User: The target is FAD assembly factor SdhE from Alphaproteobacteria.

Target sequence: MEAGMSDELETIRRKLRFRSLRRGTKESDLVIGGFADLHLQDLSKEQLRQFEELLDENDQDVLSWVINMTPPPDRFDCGVLEMMRDFKKNL

Starting nanobody sequence: DVQLVESGGGLVQPGGSLRLSCAASGFTISSYIMGWFRQAPGKEREFIGAIYQRLGITWYAYSEKGRFTISRDNSKNTLYLQMNSLRPEDTAVYYCAAKDFLLFDGNDWDYWGQGTLVTVSS

A model of the two together, with the target as the first chain:
Amino acid sequence: MEAGMSDELETIRRKLRFRSLRRGTKESDLVIGGFADLHLQDLSKEQLRQFEELLDENDQDVLSWVINMTPPPDRFDCGVLEMMRDFKKNL
Amino acid sequence: DVQLVESGGGLVQPGGSLRLSCAASGFTISSYIMGWFRQAPGKEREFIGAIYQRLGITWYAYSEKGRFTISRDNSKNTLYLQMNSLRPEDTAVYYCAAKDFLLFDGNDWDYWGQGTLVTVSS
Repeated sequence: MEAGMSDELETIRRKLRFRSLRRGTKESDLVIGGFADLHLQDLSKEQLRQFEELLDENDQDVLSWVINMTPPPDRFDCGVLEMMRDFKKNL
Repeated sequence: DVQLVESGGGLVQPGGSLRLSCAASGFTISSYIMGWFRQAPGKEREFIGAIYQRLGITWYAYSEKGRFTISRDNSKNTLYLQMNSLRPEDTAVYYCAAKDFLLFDGNDWDYWGQGTLVTVSS
């Protein structure tokens, strides 16, 4: 990967890490913030885009999808959500 | 330790209403995902709905939307199920259940009450 592309991805990761730490509940800090702490560095550009879209949603909705309380919209039936489910199971 | 005790079941006419209670001890209901289920004779246990107060989420099975309402009274550590427009097919044993948010995966509930029987018959 060229240095310019690597800098762009790291800028995206830094933005999303910051957004993940400011959720405001114990549940979202543990699940969303914890997932970001562990996995953001390893996400591809497409996975980062999927994660950003999840962060744009209400935390209550995201958490309900992660714990399988409610089904997600089709656009969020995606690999990053499944990674978050796996992360939550290992807490 | 942890105990859930349902009450309020009984015989009711079609079209009638009934309010079930689930008294919890050994934990605070606002800190757990709390759910209602029912099981008719010869059928599988059926999810009715759940509440998680810490996140302000109340969730109902689609089939029960509009007739049943989940509520709680934190001062009494008690969960309620208000059932309206009752039909004979609502005849079942009704259970409340609880699960820690972090352990919840949609399928596996840790604590169950013994159940309260609701019979809807003329």

Advisor: The structures and binding effects described here, however plausible, are computed predictions rather than measurements.

User: Should I expect the binder swap L102->Y to boost binding?

Advisor: No, expect essentially no change. Position 102 is in CDR3, where tyrosine replaces an aliphatic side chain with a ring and a hydroxyl. Neither version can be placed reliably on the target, so there are no contacts to compare. The starting design remains the running best.

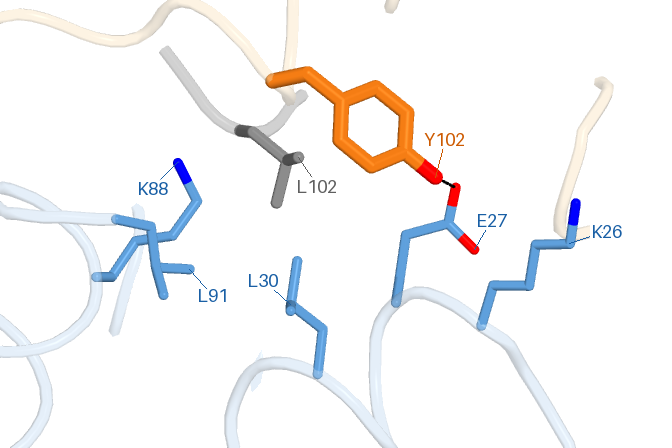
L102->Y is shown with target K26, E27, L30, K88 and L91, with the old side chain gray, the new one orange and target residues blue. Dashes in these pictures mark polar contacts in a single prediction; only those that persist from model to model count as bonds in the text.

User: Is binding preserved, improved, or reduced following I33->D?

Advisor: Reduced, the prediction says. The swap puts a negative charge at a hydrophobic position in CDR1. The binding geometry is uncertain both before and after, so contacts cannot explain the decline. I33 stays.

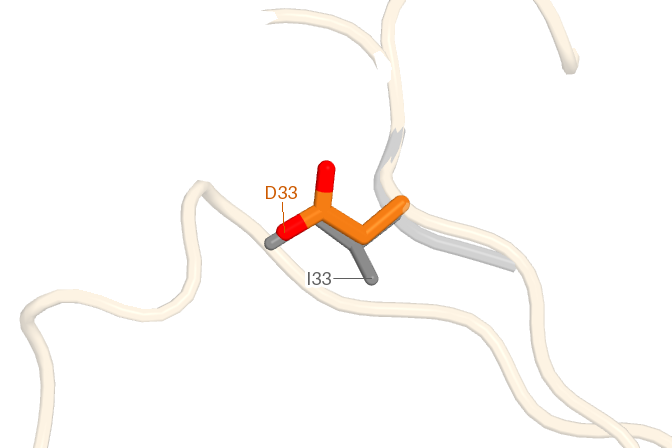
I33->D is shown with the old binder laid onto the new pose and no target residue close enough to draw.

User: How would you classify the effect of I57->L + F104->S on affinity: enhancing, neutral, or detrimental?

Advisor: Enhancing, as modelled, and the binder now settles into a credible position. In CDR2, L57 rests against target Q60, while in CDR3, S104 makes a backbone hydrogen bond to target K88. Shedding a bulky ring may let CDR3 approach the target, but the swaps arrive together and neither can take the credit alone. This candidate becomes the running best.

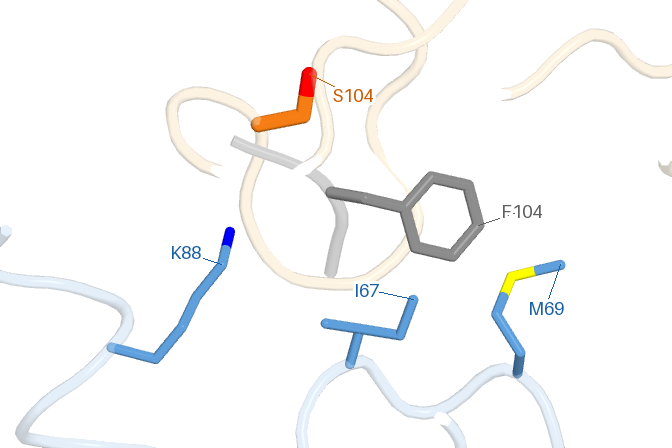
F104->S is shown with target I67, M69 and K88.

User: With Y52->T + F101->R, would the binder hold onto the target more firmly?

Advisor: No, it is predicted to hold far less firmly. In the running best, Y52 of CDR2 lies against target E27 and hydrogen bonds to it. F101 of CDR3 nestles among target E27, V31, L63 and I67, with a backbone hydrogen bond to target K88. The candidate has no dependable placement. Threonine is probably too short to replace tyrosine, and arginine brings charge to a largely hydrophobic patch, though either swap could dominate the loss. Both are dropped.

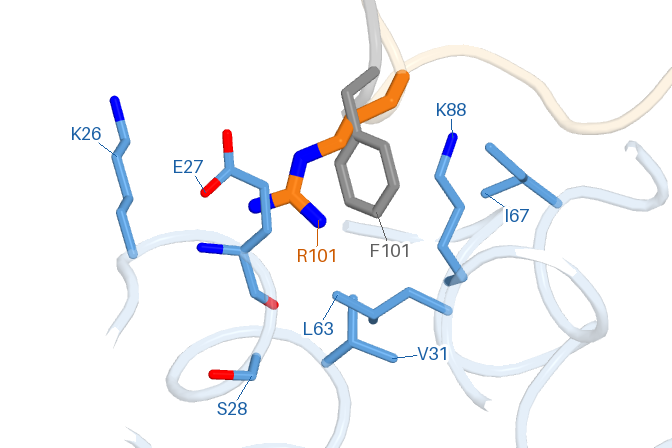
F101->R is laid onto the earlier design's pose beside target K26, E27, S28, V31, L63, I67 and K88.

User: Does A50->V + L57->Y make this a weaker binder?

Advisor: Yes, far weaker in the prediction. Both positions are in CDR2, where A50 just grazes target M69 and L57 leans on target Q60. With both enlarged, no clear binding arrangement emerges. Crowding is a plausible cause, but it cannot be assigned to either site. The running best is unchanged.

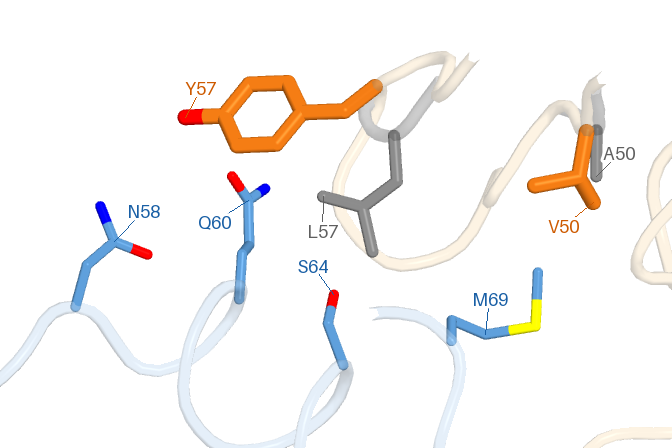
A50->V + L57->Y is laid onto the earlier design's pose beside target N58, Q60, S64 and M69.

User: Should I expect L55->V to boost binding?

Advisor: No, expect a steep decline. L55 in CDR2 fits against target T25 and E27 and makes a backbone hydrogen bond to target Q60. With valine, the binder's position becomes uncertain. Valine is shorter and branches closer to the backbone, so it may miss that surface or strain the loop. L55 is retained.

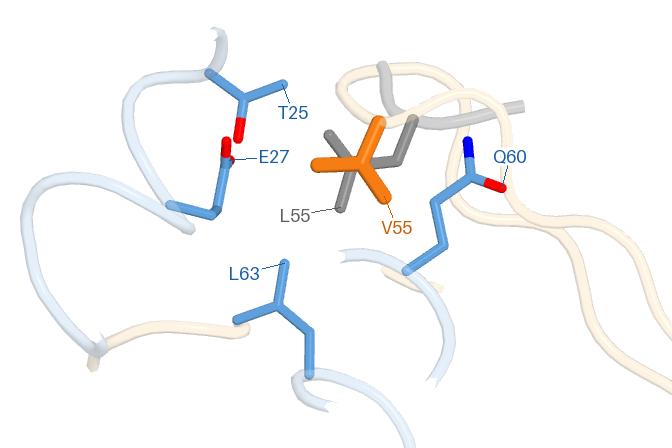
L55->V is shown with target T25, E27, Q60 and L63.

User: Is binding preserved, improved, or reduced following L102->F?

Advisor: Improved, according to the prediction. L102 contacts target L30 and makes a backbone hydrogen bond to target K88. F102 spreads across target K26, E27 and L30, and the backbone bond passes to binder L103, although binder F101 loses touch with target L63. The broad ring likely helps by covering the carbon-rich stems of the target's lysine and glutamate. F102 joins the running best.

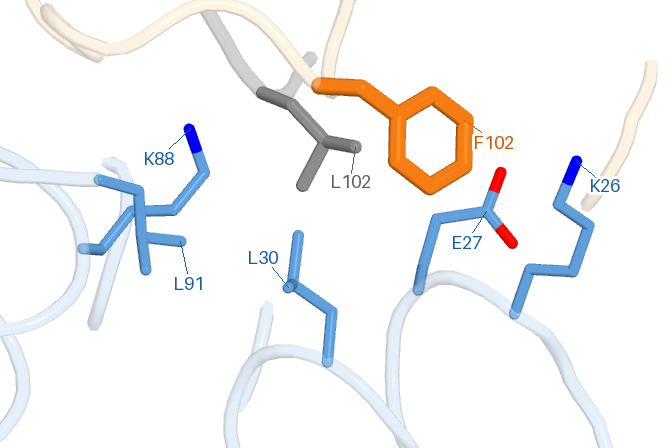
L102->F is shown with target K26, E27, L30, K88 and L91.

User: Is the effect of L55->Y on affinity enhancing, neutral, or detrimental?

Advisor: Strongly detrimental, as computed. Leucine's contacts with target T25, E27 and Q60 give way to a complex with no reliable geometry. Since smaller valine and larger tyrosine both fare badly, this CDR2 site appears to need something close to leucine's size and shape. The swap is discarded.

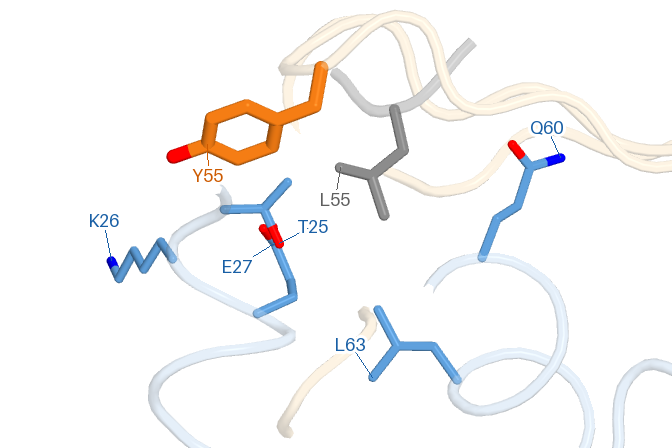
L55->Y is shown with target T25, K26, E27, Q60 and L63.

User: Would the binder grip the target more firmly with F102->R?

Advisor: No, the modelled grip is far looser. F102 covers target K26, E27 and L30, whereas the arginine candidate cannot be positioned with confidence. Arginine might seem a partner for target E27, but it also brings positive charge near target K26 and removes a flat nonpolar face, which may explain the loss. F102 stays.

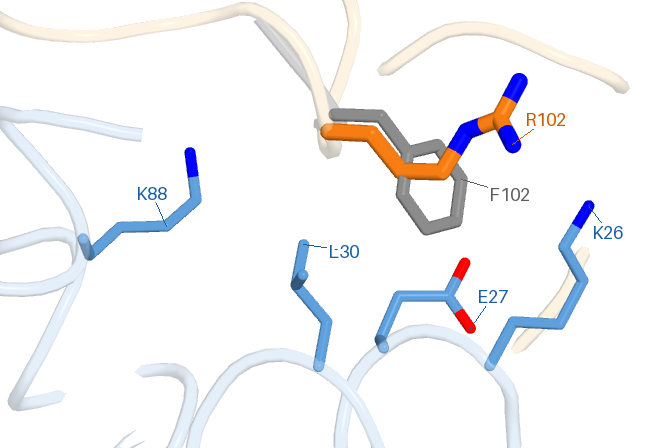
F102->R is laid onto the earlier design's pose beside target K26, E27, L30 and K88.

User: Does N107->D weaken the binder?

Advisor: No, it is predicted to strengthen it. N107 in CDR3 only brushes target I67 and N68, while D107 hydrogen bonds to target N68. The backbone bond to target K88 also moves from binder L103 to S104. Aspartate is about the size of asparagine but is a stronger hydrogen bond acceptor, which probably suits the target's amide. This candidate is the new running best.

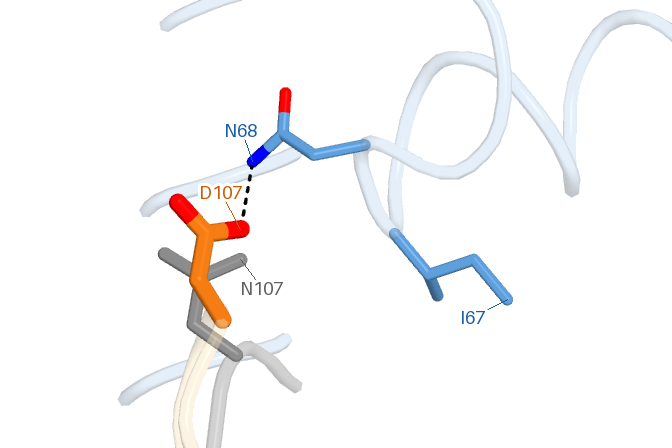
N107->D is shown with target I67 and N68.

User: Should I expect a boost in binding from A50->L?

Advisor: No, expect a large drop. Leucine turns alanine's glancing contact with target M69 into real packing, and binder R54, L55 and W59 gain contacts with target E27, L63 and T70, respectively. However, binder W59 loses its hydrogen bond to target S64. The extra bulk may push CDR2 out of its preferred fit, so added contact need not mean a better interface. A50 is kept.

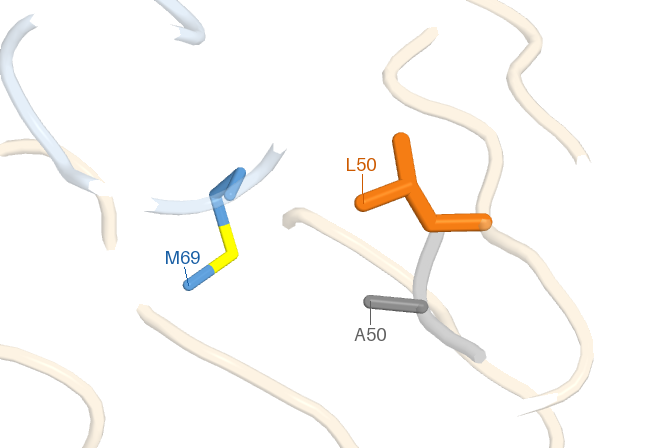
A50->L is shown with target M69.

User: Following W59->M + F102->K, is binding preserved, improved, or reduced?

Advisor: Greatly reduced in the model, and the binder shifts on the target. W59 in CDR2 hydrogen bonds to target S64 and lies against M69, while methionine contacts target M69 and T70 without that bond. K102 leaves the target's K26, E27 and L30 patch and merely skims its K89 and L91.

Binder I33 and L55 now meet target I67, and binder G56 gains a backbone hydrogen bond to target Q60. Meanwhile, binder Y52 loses target E27 and binder L55 loses target T25. Losing either aromatic side chain could drive this rearrangement, and neither swap is carried forward.

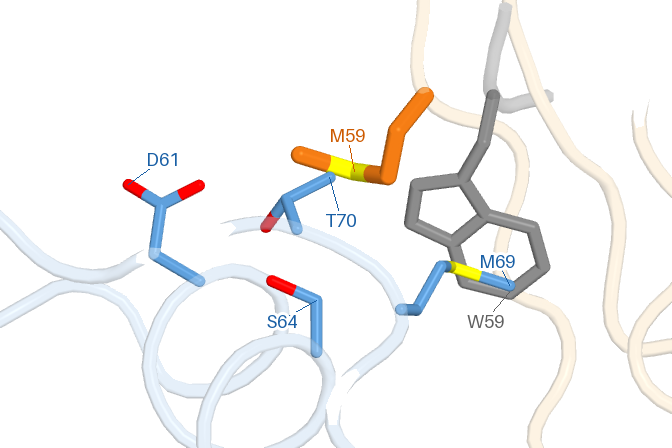
W59->M is shown with target D61, S64, M69 and T70.

User: Would you classify F102->Y + D107->Q as enhancing, neutral, or detrimental?

Advisor: Detrimental to predicted affinity, by a wide margin. Y102 still covers target K26, E27 and L30 and adds a hydrogen bond to E27, and binder framework residue F47 reaches target M69. Q107 touches target N68 but lacks aspartate's hydrogen bond and charge. That loss, or the cost of burying tyrosine's hydroxyl, could be responsible, but this candidate does not separate them. The running best stands.

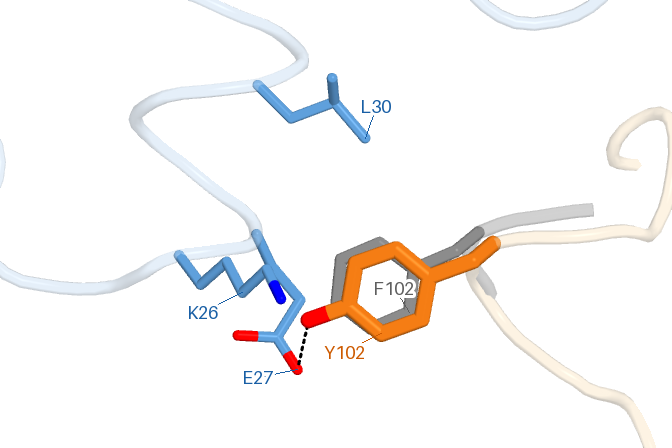
F102->Y is shown with target K26, E27 and L30.

User: Would F102->A give the binder a firmer hold?

Advisor: No, the expected hold is much weaker. Where phenylalanine spans target K26, E27 and L30, alanine scarcely reaches target L30 and K88. As a lone swap, this supports the idea that side chain coverage of that patch matters. F102 remains.

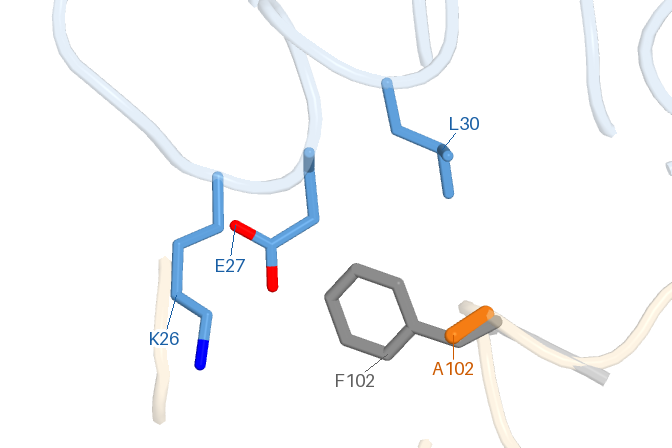
F102->A is shown with target K26, E27 and L30.

User: Does F102->L + D108->T make this a weaker binder?

Advisor: Yes, much weaker as computed. L102 contacts target K26 and L30 and regains its backbone bond to target K88, but misses target E27. Binder F101 trades packing against target K88 for L63, and binder F47 picks up target M69. Position 108 in CDR3 has no consistent target contact with either side chain. The result fits the earlier preference for phenylalanine over leucine, though an indirect effect of T108 is possible. Neither swap is kept.

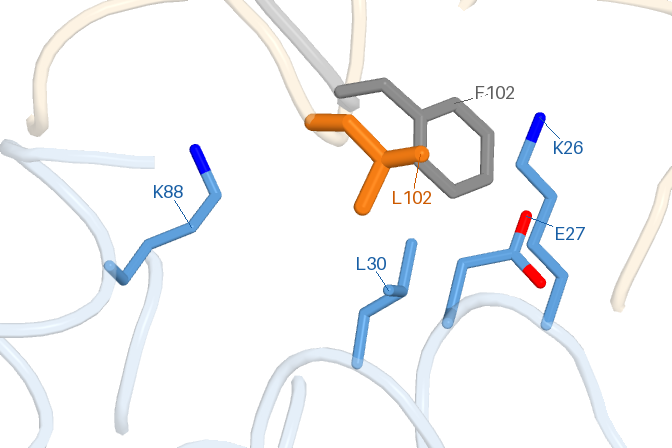
F102->L is shown with target K26, E27, L30 and K88.

User: Should I expect L57->I + D105->R to boost binding?

Advisor: Yes, a boost is predicted. I57 restores the starting CDR2 residue and sits against target Q60, as leucine does. In CDR3, D105 lightly touches target K89, while R105 lightly touches target K89 and L91. Binder F47 also gains contact with target M69. These modest changes do not clearly explain the gain or show which swap supplies it. Both enter the running best.

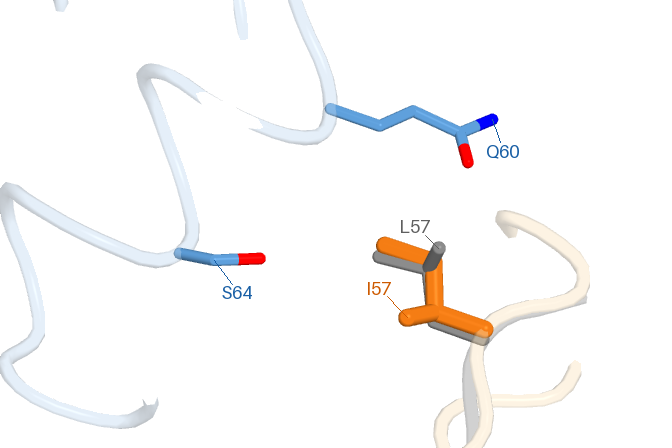
L57->I is shown with target Q60 and S64.

User: Which candidate ranks highest overall?

Advisor: That last one, which differs from the start by L102->F + F104->S + D105->R + N107->D. Its predicted binding is far better than the start's, with moderate confidence in the modelled interface.

Its sequence is: DVQLVESGGGLVQPGGSLRLSCAASGFTISSYIMGWFRQAPGKEREFIGAIYQRLGITWYAYSEKGRFTISRDNSKNTLYLQMNSLRPEDTAVYYCAAKDFFLSRGDDWDYWGQGTLVTVSS

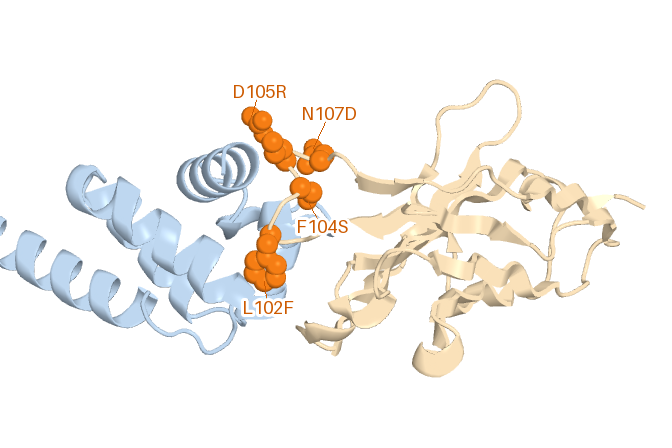
The whole final complex is shown with the target pale blue, the binder pale orange and the side chains that differ from the start as orange spheres.

User: What does this target want from a binder?

Advisor: The predictions favor aromatic and hydrophobic packing supported by well-placed polar groups. In CDR3, that means phenylalanine at 101, against target E27, V31, I67 and K88, and at 102, against target K26 and E27. Binder F101 and the small S104 make backbone hydrogen bonds to target K88. A short acidic side chain is favored at 107, where aspartate hydrogen bonds to target N68 and, in the final model, forms a salt bridge with target K89.

In CDR2, Y52 offers target E27 a hydrogen bond and R54 offers it a salt bridge. Binder L55 fits against target T25 and E27, and binder I57 against target Q60. Binder W59 hydrogen bonds to target S64 and covers target I67 and M69, with binder F47 and W109 also gathered around that methionine.

The predictions argue against aspartate at binder position 33, leucine at 50, valine or tyrosine at 55, and small or positively charged residues at 102. They also favor keeping binder Y52, W59 and F101, though that evidence comes only from paired swaps.